Client: The target is an outer membrane protein assembly factor BamE domain-containing protein from Planctomycetota: MSQIKNLLLLCCLLLFTGCGNPITKDNYSEIKTGMTIDEVESILGTGTEQASSDASFGGISIDMKSMVWQDEEKIISITFSHDKVQSKSQIGL

The starting antibody Fv, with heavy (HC) and light (LC) chains each numbered sequentially, is: VH: QVQLVQSGAEVKKPGASVKVSCKASGYTFTSYSIHWVRQAPGQGLEWMGRIRADDGDTKYAPRLQDRVTMTRDTSTSTVYMELSSLRSEDTAVYYCARLNHRSNFGLDVWGQGTTVTVSS VL: DVVMTQSPLSLPVTLGQPASISCKSSQSYSNNILSLFLNWFQQRPGQSPRRLIYKASTRASGVPDRFSGSGSGTDFTLKISRVEAEDVGVYYCMQYILRPYTFGQGTRLEIK

Predicted structure:
């Protein structure tokens, strides 16, 4: 295991709420238009693709994707075009 | 087996308080909040508030926020809801239900309900 | 408060026939995110509510495939393709995106 992976495991073992809570106003502000899904997930953690509105429609779902991150009532919603951030919104941050 | 088991029925006088318990088992208690929902006889469901099991943070429905208090005990995986200054219109079945902090599963597991009767 | 309006409030159905229940939200949100925070519950007589549908359209584990949820924006529908006797009870939609979390008024399904 690399030194970086060992450091990350140690951080999680300390069980900090900040370590396990990436859904914050500061992290939201770091999301920029043009970021890839992978870059966004490195900041916010794994997101949830919207199920039925994956199709949000008209056969365009391949080109457009919406994803959601939440910590209960704190919600970040991001729309991607061709896997790049197109728009972002939040509730409760 | 995931379970929420609530304390037994209560009969109270107006002006008294009631404290209902909700004991969780079969899952990681600190990954969920516990929500309280009540149902007056013949009526629909009313959300009362919730407590996060990890840090004890509470949010209450505005109509009840001056009379409701929620606490939790992580050592027993138990949540308590206390409603004070009881009125006859507080007669209801009180349910606890869990909500995962990070998932869109909603209120996926419910307790059996606790009947609270407020009568003079 | 977000108002969830169900119709009909009373739904008598012949065994084996379809049933459809509407739930409408007084509030809309960008990116159609209400659908991610929309549950349907069944409450059989004398029982606790049971989650049927989450994320507007995803069936909960153990729920028969005759139940389906659909909708987006502010308009959502629960359908039962063929009503069985065990389906008697009250059905509620719920939003949990803004506090206080709110339920529809309930739809009482009965066998006629």
């Amino acid at each position: 295991m690399s030194q970086i992976k060992n450091l990350l495991l140690l951080c999680c073992l300390l069980l900090f709420t900040g370590c396990g809570n990436p859904i914050t106003k500061d992290n939201y502000s770091e999301i920029k238009t043009g970021m890839t899904i992978d870059e966004v997930e490195s900041i916010l953690g794994t997101g949830t693709e919207q199920a039925s509105s994956d199709a949000s429609f008209g056969g365009i779902s391949i080109d457009m994707k919406s994803m959601v991150w939440q910590d209960e009532e704190k919600i970040i919603s991001i729309t991607f075009s061709h896997d790049k951030v197109q728009s972002k919104s939040q509730i409760g941050l | 087996q995931v379970q929420l088991v609530q304390s037994g029925a209560e009969v109270k006088k107006p002006g008294a308080s009631v404290k209902v318990s909700c004991k969780a088992s079969g899952y990681t208690f600190t990954s969920y909040s516990i929500h309280w929902v009540r149902q007056a006889p013949g009526q629909g469901l009313e959300w009362m508030g919730r407590i996060r099991a990890d840090d004890g943070d509470t949010k209450y429905a505005p109509r009840l926020q001056d009379r409701v208090t929620m606490t939790r005990d992580t050592s027993t995986s138990t949540v308590y809801m206390e409603l004070s200054s009881l009125r006859s219109e507080d007669t209801a079945v009180y349910y606890c239900a869990r909500l995962n902090h990070r998932s869109n599963f909603g209120l996926d597991v419910w307790g059996q309900g606790t009947t609270v009767t407020v009568s003079s | 408060d977000v108002v969830m309006t169900q119709s009909p409030l009373s739904l008598p159905v012949t065994l084996g026939q379809p049933a459809s229940i509407s739930c409408k939200s007084s509030q809309s949100y960008s990116n159609n995110i209400l659908s991610l925070f929309l549950n349907w519950f069944q409450q059989r007589p004398g029982q606790s509510p049971r989650r049927l549908i989450y994320k507007a359209s995803t069936r909960a584990s153990g729920v028969p495939d005759r139940f389906s949820g659909s909708g987006s924006g502010t308009d959502f529908t629960l359908k039962i393709s063929r009503v069985e006797a065990e389906d008697v009870g009250v059905y509620y939609c719920m939003q949990y995106i803004l506090r206080p979390y709110t339920f529809g008024q309930g739809t009482r399904l009965e066998i006629k």

Consultant: All structures and outcomes here come from computer predictions, not measurements.

Client: What does HC K59Y do in the first round?

Consultant: It ranks better and becomes the running best. HC Lys59, in CDR-H2, only grazes target Glu73, and the tyrosine has no lasting contact. HC Arg50 and Arg52 also lose contacts with target Glu72, so the interface doesn't explain the gain.

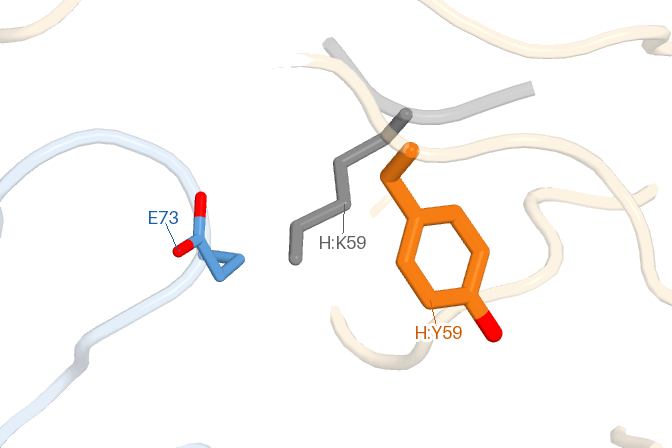
HC K59Y near target Glu73, with the old side chain gray, the new one orange and target residues blue. Throughout, dashed lines are the polar contacts of just the one model drawn; only those that persist from model to model count as bonds in the text.

Client: How about LC S30E with LC L98P?

Consultant: Predicted binding is weaker. LC position 30, in CDR-L1, skims target Ser89 either way, while proline in CDR-L3 gives up leucine's faint contact with target Ile91. HC Asn104 loses its hydrogen bond to target Gln70. Either mutation could be responsible.

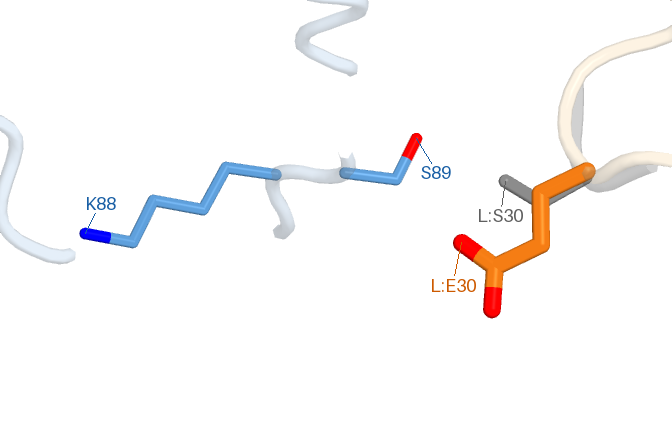
LC S30E beside target Lys88 and Ser89.

Client: And HC S33K with HC H101K?

Consultant: They rank far worse. Beforehand, HC Ser33 in CDR-H1 hydrogen-bonds to target Glu72, and HC His101 in CDR-H3 pairs backbones with it. The variant has no reliable pose. Lysines complement the glutamate's charge, but may not fit around it.

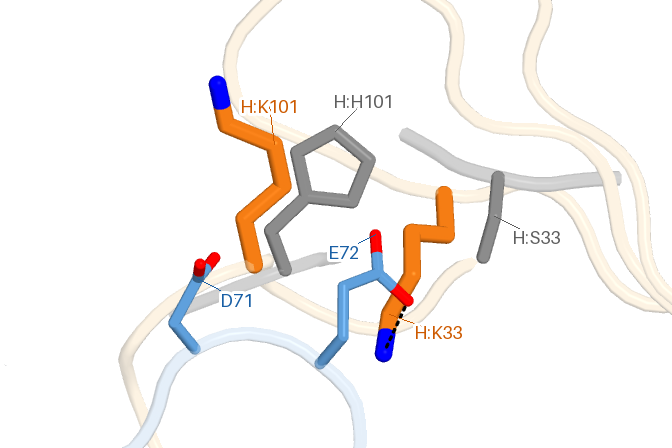
HC S33K and H101K with target Asp71 and Glu72.

Client: What does LC L98K do?

Consultant: Predicted affinity decreases. Leucine's light touch on target Ile91 disappears, and lysine finds no steady partner. Contacts with target Glu72 also rearrange: HC His35 and Leu99 let go, while HC Arg52 and His101 pack against it.

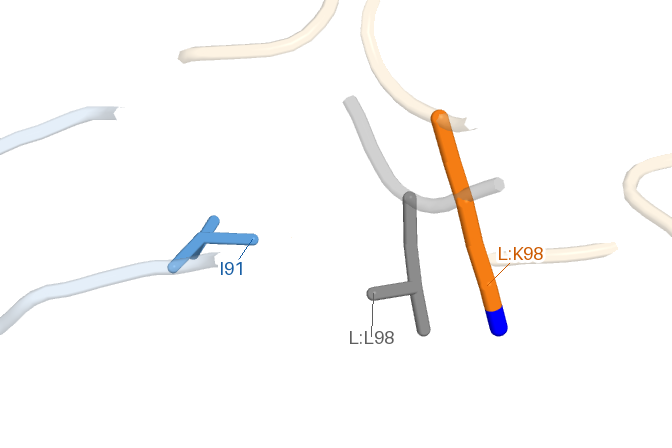
LC L98K near target Ile91.

Client: And LC L98K together with LC R99L?

Consultant: This pair ranks far better and becomes the running best. LC Lys98 now rests against target Ile91, and LC Leu99 keeps arginine's packing against target Glu73 without the salt bridge. Since L98K alone ranks worse, R99L makes the difference, at least alongside that lysine. Perhaps a compact nonpolar side chain seats the loop better, outweighing the charge pair.

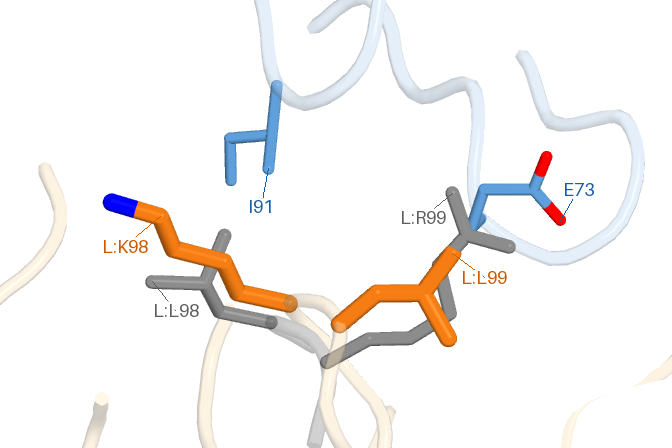
LC L98K and R99L with target Glu73 and Ile91.

Client: What comes of HC R50N with HC L99N?

Consultant: The design ranks worse. HC Arg50 forms salt bridges with target Glu72 and Glu73, and HC Leu99 lies against Glu72. Both asparagines hydrogen-bond to Glu72 instead, which apparently doesn't repay the lost charge and packing.

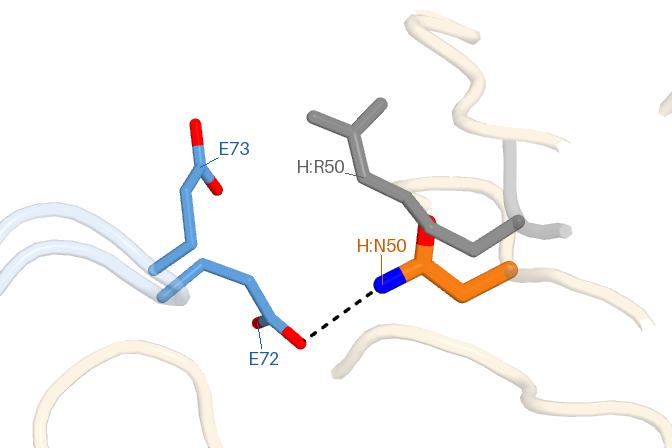
HC R50N beside target Glu72 and Glu73.

Client: What about HC R52E?

Consultant: Predicted affinity decreases sharply. HC Arg52, in CDR-H2, has a salt bridge with target Asp71, whereas the glutamate variant cannot be placed with confidence. The likely cause is a negative charge facing the target's acidic run of Asp71, Glu72 and Glu73.

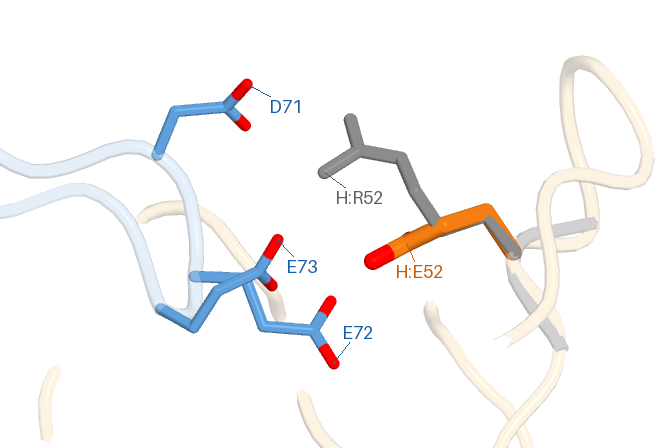
HC R52E overlaid on the earlier design's pose, with target Asp71, Glu72 and Glu73.

Client: How does the round with LC Y29I and LC F37W go?

Consultant: Predicted binding is much weaker. In CDR-L1, isoleucine loses tyrosine's packing against target Ile91. Phenylalanine contacts target Gln70 and Ile75, but tryptophan keeps only Ile75. The pose shifts too, disturbing HC contacts with the acidic loop. Shape may matter at either position, but their effects can't be separated.

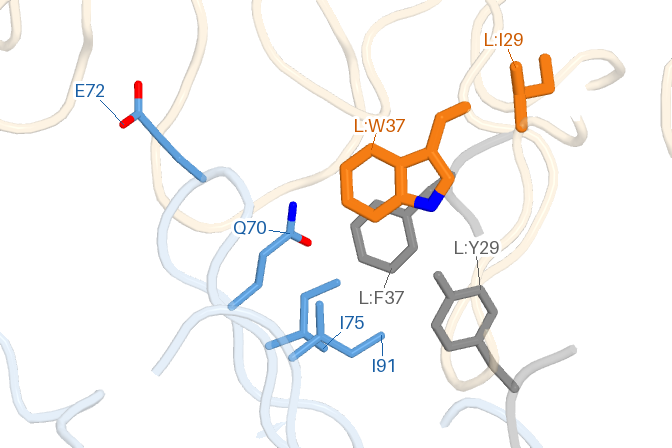
LC Y29I and F37W with target Gln70, Glu72, Ile75 and Ile91.

Client: And HC S103F with LC Y101W?

Consultant: That ranks far worse. HC Ser103 has a backbone hydrogen bond with target Gln70, while phenylalanine makes no stable contact. LC Trp101 presses against target Glu72, which tyrosine only brushes. The lost bond or the added bulk could be the cost.

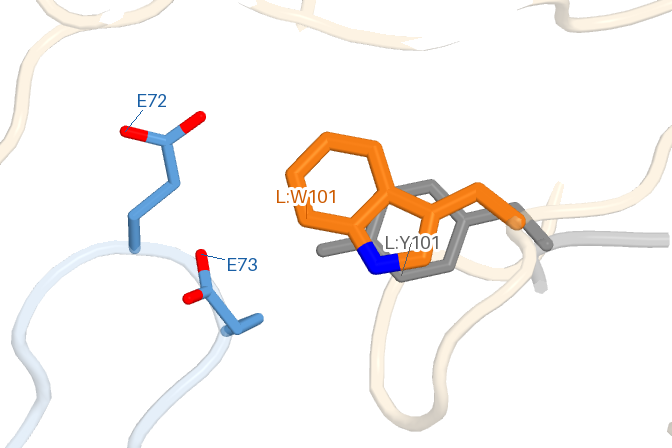
LC Y101W beside target Glu72 and Glu73.

Client: What happens with LC K98Y?

Consultant: Predicted affinity decreases. Both side chains lie against target Ile91, and LC Ile97 even gains contact with target Ile75, so the contacts leave this unexplained.

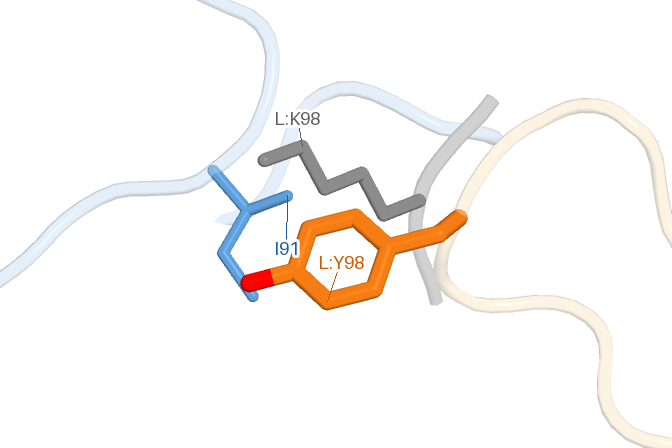
LC K98Y near target Ile91.

Client: How about HC H101G with LC S30P?

Consultant: Predicted binding is stronger, and both join the running best. HC Gly101 keeps the backbone hydrogen bond to target Glu72, which needs no side chain. LC Pro30, like serine, only skims target Ser89. Glycine may ease a turn, or proline may steady its loop, but neither is tested alone.

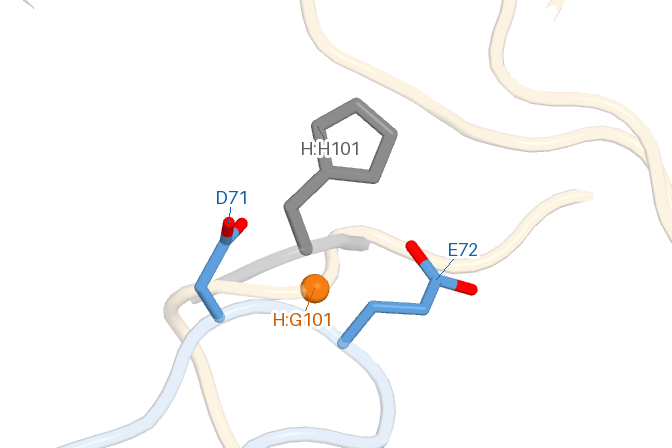
HC H101G with target Asp71 and Glu72.

Client: What do HC S33H and LC Y101K do?

Consultant: Together they rank far worse. Histidine keeps serine's hydrogen bond to target Glu72 and adds packing. Lysine replaces tyrosine's marginal contacts with salt bridges to target Glu72 and Glu73, while LC Ile33 leaves target Ser77. Crowding, or the cost of burying charge, may outweigh the new contacts.

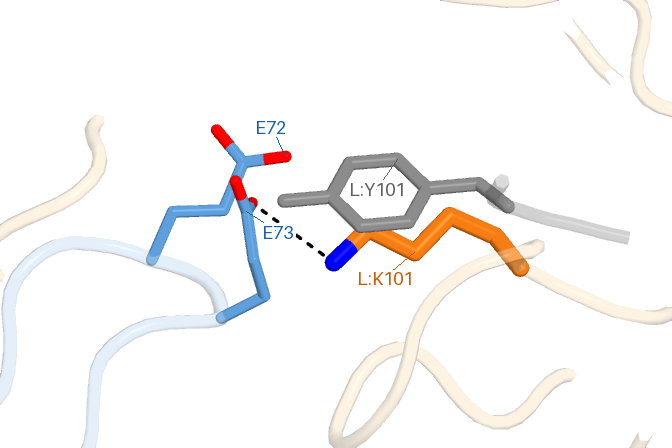
LC Y101K beside target Glu72 and Glu73.

Client: And HC L99Y with HC G101Q?

Consultant: Predicted binding is weaker. Tyrosine hydrogen-bonds to target Gln70, and both new side chains pack against target Glu72, which leucine only grazes and glycine holds by its backbone. However, LC Asn31 and Asn32 lose hydrogen bonds to target Ser77 and Gln50, respectively. Bulk in CDR-H3 may unsettle the light chain's hold.

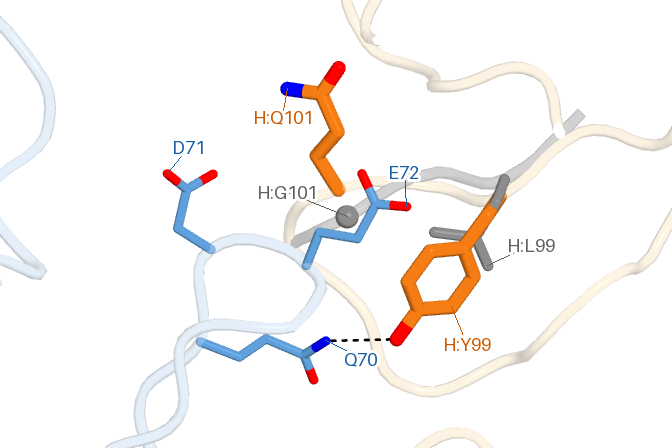
HC L99Y and G101Q with target Gln70, Asp71 and Glu72.

Client: What about LC P30Y with LC L36V?

Consultant: This round ranks worse. Tyrosine improves on proline's glancing contact with target Ser89 and hydrogen-bonds to target Ser87. The shorter valine keeps target Gln50 but loses leucine's contact with target Val68, and HC Asn104 loses its bond to target Gln70. Those losses may dominate.

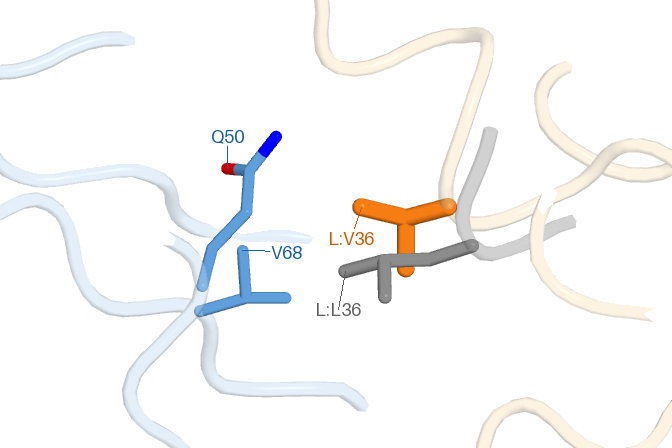
LC L36V beside target Gln50 and Val68.

Client: How does LC L99Y fare?

Consultant: Predicted affinity is essentially unchanged, so leucine stays. Tyrosine also lies against target Glu73 and adds a hydrogen bond, suggesting that a polar link here brings little beyond the packing.

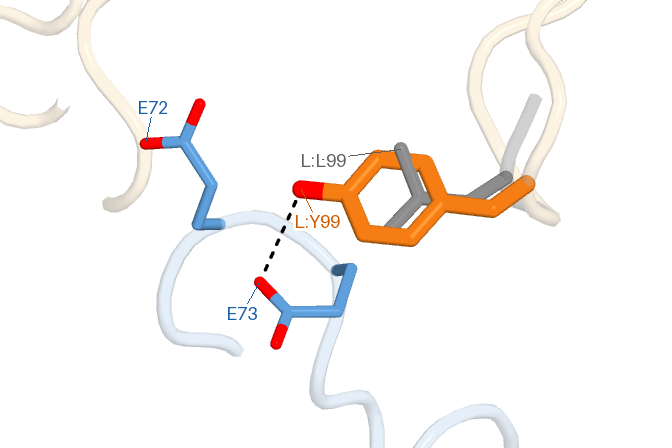
LC L99Y with target Glu72 and Glu73.

Client: And HC G101R with LC L36S?

Consultant: The pair ranks worse. Arginine keeps the backbone bond to target Glu72 and adds a salt bridge to target Asp71. Serine, though, scarcely reaches target Gln50 and Val68, where leucine sits snugly. Lost packing would fit the valine result too, although neither mutation at LC position 36 is isolated.

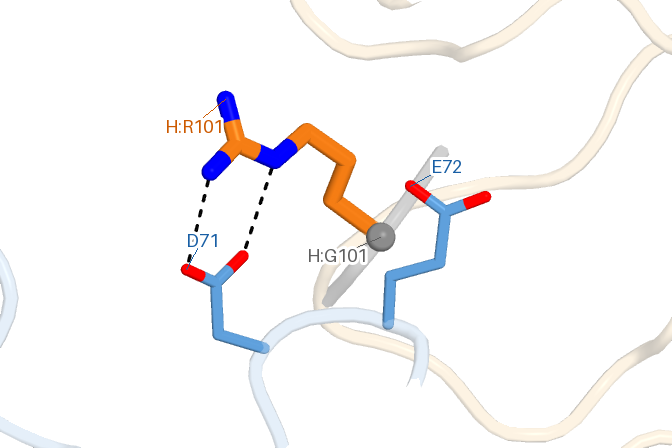
HC G101R near target Asp71 and Glu72.

Client: Which design ranks best overall?

Consultant: The one carrying HC K59Y and H101G with LC S30P, L98K and R99L. It ranks far better than the start, and its interface is predicted with confidence: VH: QVQLVQSGAEVKKPGASVKVSCKASGYTFTSYSIHWVRQAPGQGLEWMGRIRADDGDTYYAPRLQDRVTMTRDTSTSTVYMELSSLRSEDTAVYYCARLNGRSNFGLDVWGQGTTVTVSS VL: DVVMTQSPLSLPVTLGQPASISCKSSQSYPNNILSLFLNWFQQRPGQSPRRLIYKASTRASGVPDRFSGSGSGTDFTLKISRVEAEDVGVYYCMQYIKLPYTFGQGTRLEIK

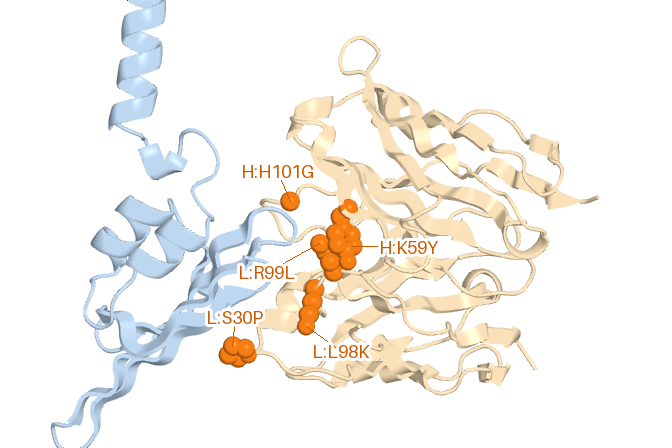
The whole final complex, with the target pale blue, the binder pale orange and side chains that differ from the start as orange spheres.

Client: What does this target want from a binder?

Consultant: At the target's acidic stretch, the predictions favor HC Arg52 facing Asp71 and HC Arg50 facing Glu73. Target Glu72 takes hydrogen bonds from HC Ser33, HC His35 and the backbone of HC Gly101, while the small, polar HC Ser103 and Asn104 hold target Gln70.

Along the target's strands, they favor nonpolar packing: LC Tyr29, Ile97 and Lys98 against target Ile91, LC Leu36 against target Gln50 and Val68, and LC Phe37 against target Gln70 and Ile75. LC Asn31 and Asn32 add hydrogen bonds. Beside LC Lys98, position 99 does better with leucine or tyrosine than with arginine, and HC position 59 prefers tyrosine to lysine for no evident reason.

The predictions argue against an acidic residue at HC position 52. Less certainly, because those mutations come in pairs, they disfavor bulk around target Glu72 and Gln70, and shortening LC Leu36. An extra salt bridge or hydrogen bond is no guarantee of stronger predicted binding.